The target is a plasmid stabilization protein from the Parcubacteria group, possibly a single domain of it.

Target sequence: MRRLLTTPRFDRRLETFLKRHPELTATVHRAMTVLTGERYPANFRTHKLGGILKGCLGASISFEYRIVFVLSPGTICFIDIGTHDEVYR

Starting minibinder: MGEEEEGESEEERERREERQLKREAKEFLLKYKPFAAEVAKGNPKALEKLEKLREQVLEAVLEAPGKPKVFLVRLRMVRLLNRVIDAN

Folding the sequences together gives this model.
Amino acid sequence: MRRLLTTPRFDRRLETFLKRHPELTATVHRAMTVLTGERYPANFRTHKLGGILKGCLGASISFEYRIVFVLSPGTICFIDIGTHDEVYR
Amino acid sequence: MGEEEEGESEEERERREERQLKREAKEFLLKYKPFAAEVAKGNPKALEKLEKLREQVLEAVLEAPGKPKVFLVRLRMVRLLNRVIDAN
């Protein structure tokens, strides 16, 4: 299992996101749990991001919402969560 | 209309869940604070204790989300642990 890290930005964005979308709590939890595990299924459509997010990965946690993270050996760091436009700025 | 088995209102459930979350946070702090203080002094055994506590908290995060507040509090516990452990 990877070591789970978050940034201060992610913590704040997640709190805001879950206040606005409390019904998505289980979905976000499952996504973060699966992504933190040493095995992860492809069903989150994890892919490399480009542009200002080069070096990051994105996963779809629903049709509208993405979670952004960075993988390192033994570590996952969650960076951002939101709509496509919100995470690409 | 049918008979209701539950008997717990939404407000009662929220209050009970809030009390349980406060107890969980208190129990975490009782373990975290003394070992974090010892790690700040350079005690390597205290660092090992915090690393084990991190494994326990991470298992709780991964087991079930609970309500949004429970999920967020447990992630904050992980972040607190990471800050101390990664600084040493």

All structures and effects described here are computed, and none rests on a binding measurement.

The first variant of the binder is Glu63→Arg + Leu75→Tyr. Glu63, in helix 2, only grazes target His29, while Leu75, in helix 3, packs against target Met32. The pair is predicted to be deleterious, and the starting design remains the current lead. No reliable binding pose emerges. Tyrosine may be too bulky or polar beside Met32, although the arginine could also be responsible.

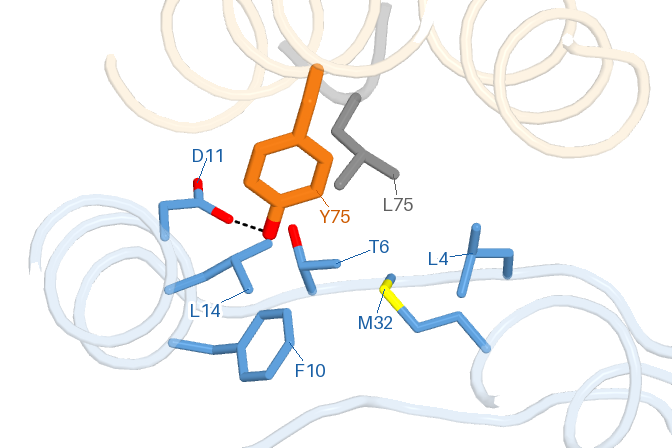
Leu75→Tyr near target Leu4, Leu14 and Met32, with the old side chain gray, the new one orange and target residues blue. These views use one predicted model apiece and draw its polar contacts as dashes; the text goes by what most predictions agree on, which may be fewer bonds.

In Arg54→Trp + Ala64→Leu + Leu72→Tyr, the outgoing Arg54 rests against the like-charged target Arg3, loop residue Ala64 brushes target His29, and Leu72 lies on target Leu14, Glu15 and Leu18. This variant is predicted to bind far worse and is dropped. Its placement is uncertain; added bulk may outweigh any relief of charge repulsion.

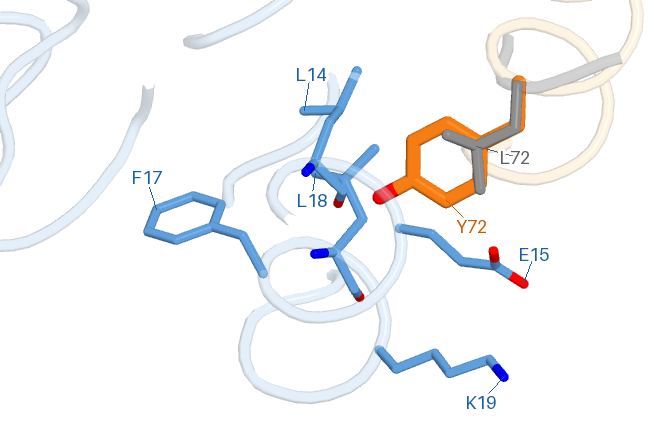
Leu72→Tyr, overlaid on the earlier pose, with target Leu14, Glu15 and Leu18.

Ala25→Val + Val73→Glu changes positions in helices 1 and 3 that have no steady contact with the target. The combination is predicted to be beneficial and becomes the current lead. Neither new side chain engages the target, but binder Glu63 gains a hydrogen bond to target His29 involving the backbone. Any effect is presumably indirect.

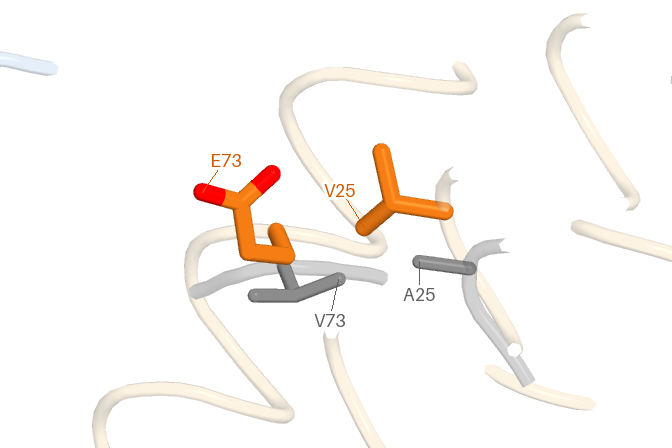
Ala25→Val + Val73→Glu, with no target residue close enough to show.

Pro65→Asp + Arg79→Tyr + Asp86→Tyr replaces a loop proline that touches target His29 and two helix 3 residues that form salt bridges, Arg79 with target Asp11 and Asp86 with target Arg3. The set is expected to hurt severely and is discarded. No dependable complex is modelled, plausibly because two charge pairs and a loop-stiffening proline disappear together.

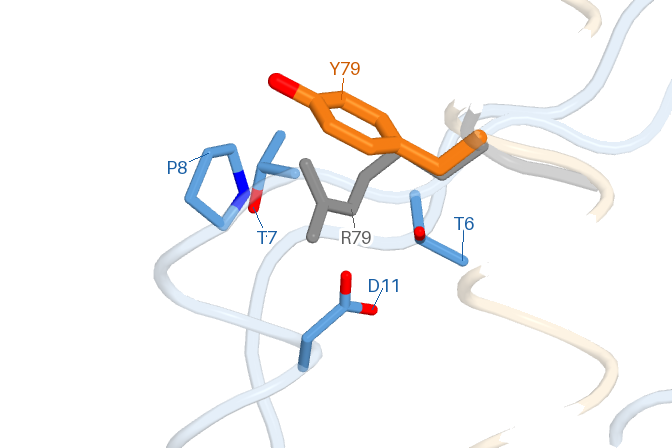
Arg79→Tyr, overlaid on the earlier pose, with target Thr6, Pro8 and Asp11.

Leu72→Lys + Leu75→Met + Leu80→Lys alters three leucines of helix 3. Leu72 contacts target Leu14, Glu15 and Leu18, Leu75 contacts target Leu4 and Met32, and Leu80 has no steady partner. The variant is predicted to boost binding and takes over as the current lead.

The pose shifts, placing Lys72 against target Leu18 and Thr25 and Met75 against target Leu14, while Lys80 stays free. Binder Leu62 gives up target Met1 and a backbone hydrogen bond with His29, and gains Leu4 and Thr36. Binder Arg76 now pairs with target Glu15, and Arg54 no longer sits close to the like charge of target Arg3. Flexible, unbranched side chains may let the helix settle more comfortably, though no single mutation can be credited.

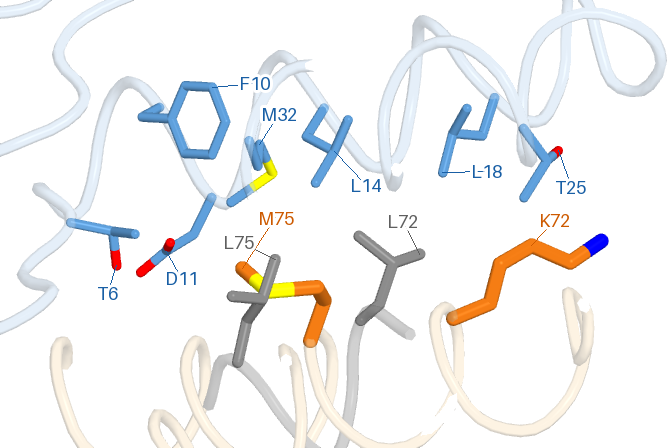
Leu72→Lys and Leu75→Met with target Leu14, Leu18, Thr25 and Met32.

Pro68→Val + Arg74→Trp affects the early part of helix 3, where Pro68 leans on target Thr25 and Arg74 makes no lasting contact. It is predicted to be strongly deleterious and is not kept. The binder has no well-defined pose. Proline may help set the start of the helix, or the large tryptophan may disturb nearby packing.

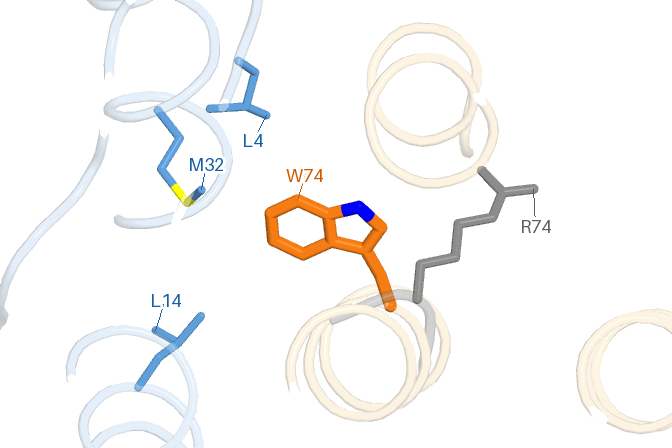
Arg74→Trp, overlaid on the earlier pose, with target Leu4, Leu14 and Met32.

In Leu62→Phe + Val78→Ala, the original leucine sits among target Leu4, Thr33 and Thr36, and the valine skims target Thr6 and Asp11. The pair is predicted to diminish binding greatly, so the current lead stands. Phe62 keeps all of leucine's partners and adds target Met32, while Ala78 only grazes Asp11. These contacts do not explain the loss.

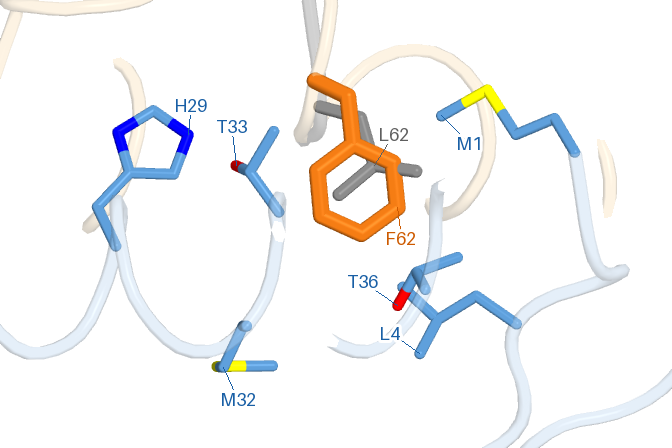
Leu62→Phe with target Leu4, Met32, Thr33 and Thr36.

Glu55→Thr + Arg76→Asn exchanges a glutamate that scarcely reaches target Arg3 and an arginine that forms a salt bridge with target Glu15. This is expected to hurt and is set aside. Thr55 remains marginal, Asn76 has no steady contact, and binder Arg79 stops packing against target Arg12. Loss of the salt bridge is the likeliest cause, since asparagine is short and uncharged.

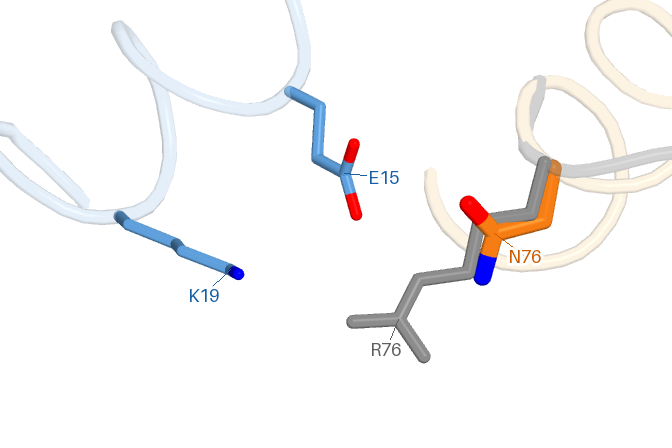
Arg76→Asn with target Glu15 and Lys19.

Leu58→Arg + Leu62→Tyr + Lys72→Asp changes both helix 2 leucines that cover target Leu4, along with the lysine lying on target Leu18 and Thr25. The variant is predicted to bind much worse and is rejected. It cannot be placed with confidence. Charged or polar groups probably suit the Leu4 patch poorly, and aspartate lacks the long nonpolar stem of lysine.

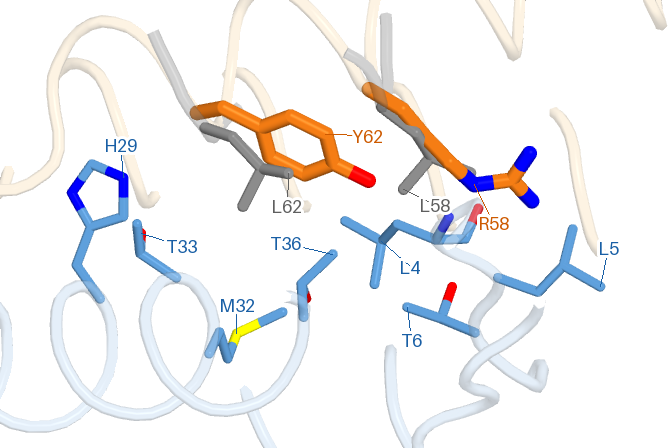
Leu58→Arg and Leu62→Tyr, overlaid on the earlier pose, with target Leu4, Thr33 and Thr36.

Leu58→Ala + Met75→Glu involves two hydrophobic contacts, Leu58 with target Leu4 and Met75 with target Leu14. Together the mutations are predicted to be highly deleterious, and neither is retained. No reliable pose results. Alanine may be too short to cover Leu4, and glutamate would bring a charge onto a nonpolar surface.

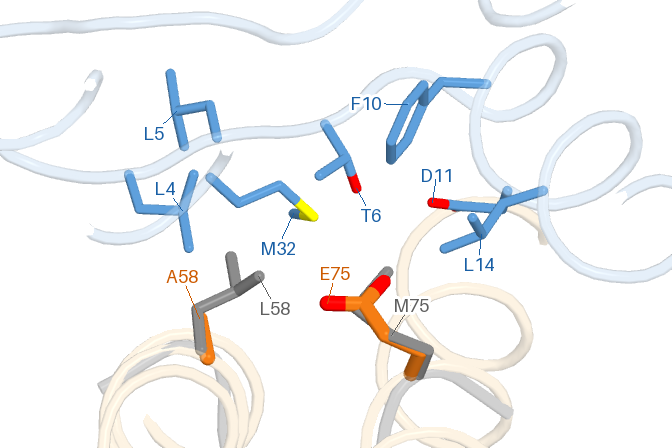
Leu58→Ala and Met75→Glu, overlaid on the earlier pose, with target Leu4, Leu14 and Met32.

Ala64→Thr + Asp86→Phe modifies the loop alanine that brushes target His29 and the aspartate near the end of helix 3, which by now rests on target Pro8. The pair is expected to help and is adopted as the current lead. Thr64 packs against His29, Phe86 covers target Thr7 and Pro8, and binder Asn82 also gains contact with Pro8. An aromatic ring likely suits proline better than a carboxylate does, though the threonine may contribute as well.

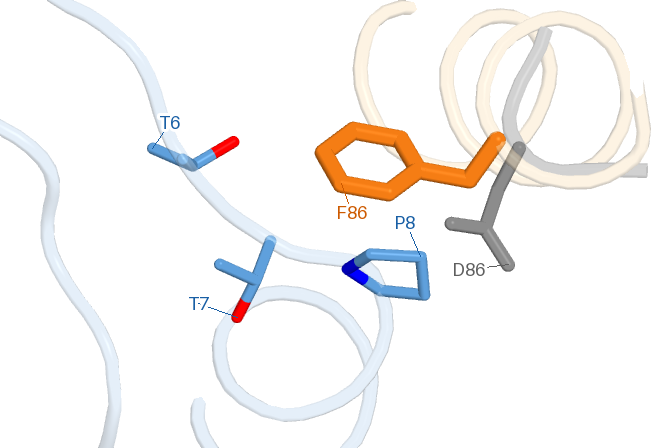
Asp86→Phe with target Thr6, Thr7 and Pro8.

Ser9→Glu + Val39→Lys changes a loop residue and a helix 1 residue, neither in steady contact with the target. It is predicted to diminish binding sharply and is not carried forward. The new side chains also stay clear of the target. Binder Arg54 gains bonds to target Thr6 and Asp11, but binder Leu58 loses target Leu4, Phe71 loses target Leu18, and Asn82 loses its hydrogen bond to the Thr6 backbone. The added charges may perturb the binder's own packing.

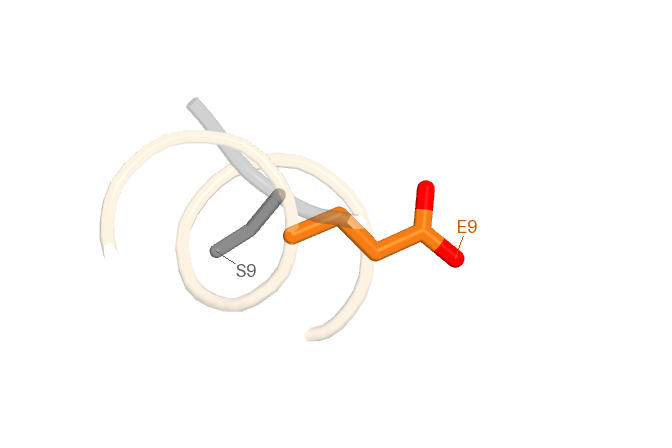
Ser9→Glu, with the earlier binder overlaid on the new pose and no target residue close enough to show.

Leu62→Gly + Val78→Leu removes the side chain lying on target Leu4, Thr33 and Thr36, and enlarges the one that skims target Thr6 and Asp11. The variant is predicted to bind worse, leaving the current lead in place. Gly62 hardly reaches the target, while Leu78 packs against Asp11 and binder Arg54 again bonds to Thr6 and Asp11. Binder Leu58, Lys72 and Arg76 lose target Leu4, Leu18 and Glu15, respectively. The new contacts apparently cannot replace the lost packing and salt bridge.

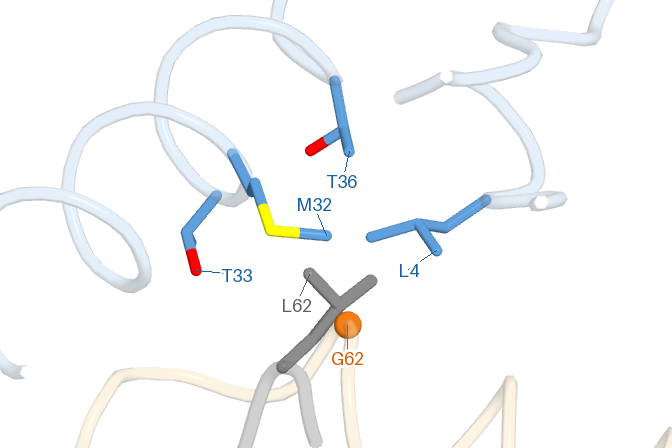
Leu62→Gly with target Leu4, Thr33 and Thr36.

In Val61→Ile + Asn82→Arg, the valine makes a backbone hydrogen bond with target His29. The asparagine hydrogen-bonds to the backbone and side chain of target Thr6 and to Asp11, and touches Pro8. The change is expected to hurt badly and is abandoned. The pose becomes uncertain. Arginine is probably too long to reproduce this compact network, although isoleucine may share the blame.

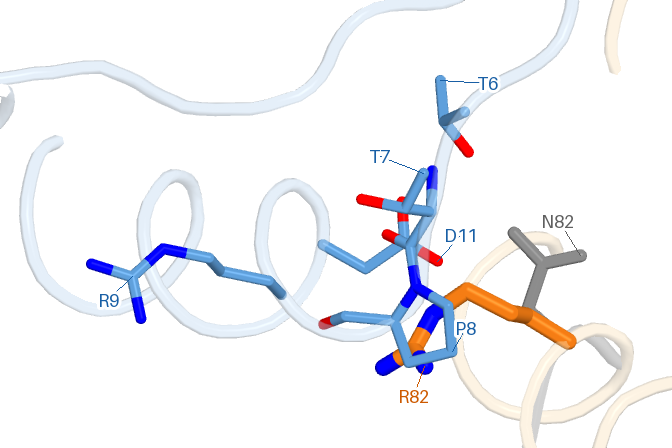
Asn82→Arg, overlaid on the earlier pose, with target Thr6, Pro8 and Asp11.

Arg54→Tyr + Val61→Ile + Phe71→Asp combines the same valine mutation with changes to Arg54, which only grazes target Leu5, and Phe71, which spans target Leu18, Thr25, His29 and Met32. The trio is predicted to be severely deleterious and is dropped. No dependable pose is found. A small, charged aspartate likely cannot stand in for the ring, though the other mutations are not ruled out.

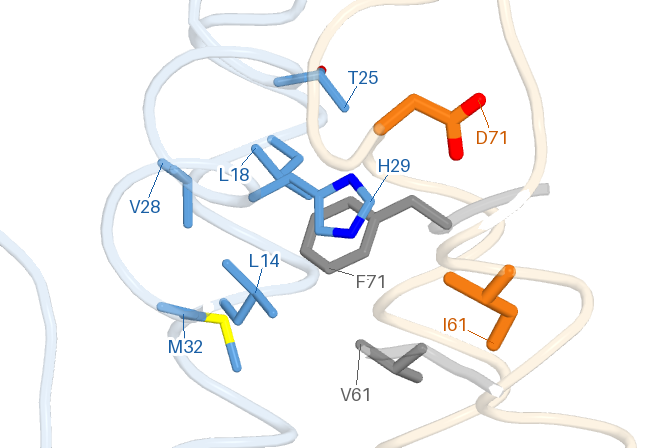
Phe71→Asp and Val61→Ile, overlaid on the earlier pose, with target Leu18, Thr25, His29 and Met32.

Leu58→Phe + Phe71→Tyr enlarges the residue on target Leu4 and adds a hydroxyl to the ring between target Leu18 and Met32. This variant is predicted to bind far worse and is not kept. It too lacks a reliable pose, suggesting that at least one site has little tolerance for extra bulk or polarity.

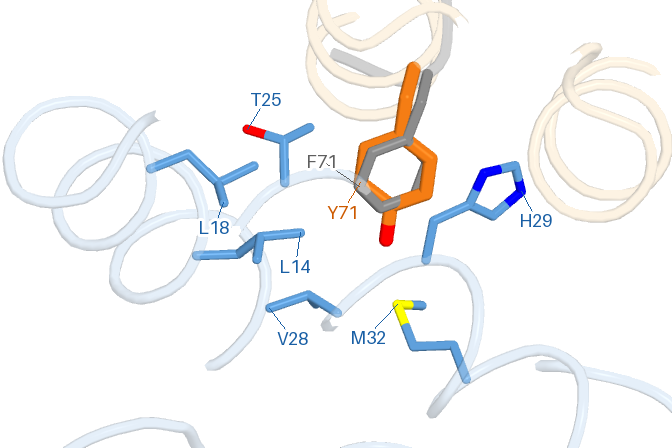
Phe71→Tyr, overlaid on the earlier pose, with target Leu18, Thr25, His29 and Met32.

The best design overall carries Ala25→Val + Ala64→Thr + Leu72→Lys + Val73→Glu + Leu75→Met + Leu80→Lys + Asp86→Phe. It is predicted to bind far better than the starting design, with a confidently modelled interface.

Final sequence: MGEEEEGESEEERERREERQLKREVKEFLLKYKPFAAEVAKGNPKALEKLEKLREQVLEAVLETPGKPKVFKERMRMVRKLNRVIFAN

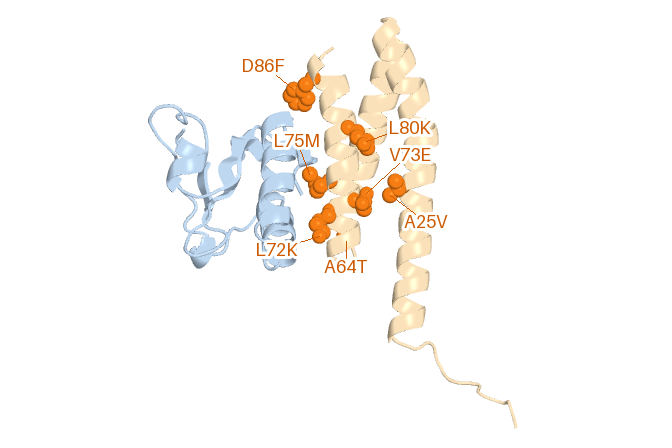
The final complex, with the target pale blue, the binder pale orange and side chains that differ from the start as orange spheres.

The predictions favor close-fitting nonpolar contacts from binder helices 2 and 3: Leu58 and Leu62 over target Leu4, Met75 on target Leu14, and Phe71 across target Leu18, Thr25, His29 and Met32. Binder Pro68 and the stem of Lys72 extend this surface at target Thr25, while Val61 and a small Thr64 meet target His29. Along the acidic stretch, the favored design offers long, positive side chains, with Arg76 and Arg79 both pairing with target Glu15. A short hydrogen-bonding Asn82 serves target Thr6 and Asp11, and an aromatic Phe86 covers target Thr7 and Pro8.

The predictions disfavor variants that enlarge or shrink binder positions 58 and 62, put acidic residues or tyrosine at 71, 72 or 75, remove the arginine at 76 or 79, or lengthen Asn82. Positions away from the interface also need care, since changes there can move predicted binding either way. Because every variant combines mutations, these single-position preferences remain inferences.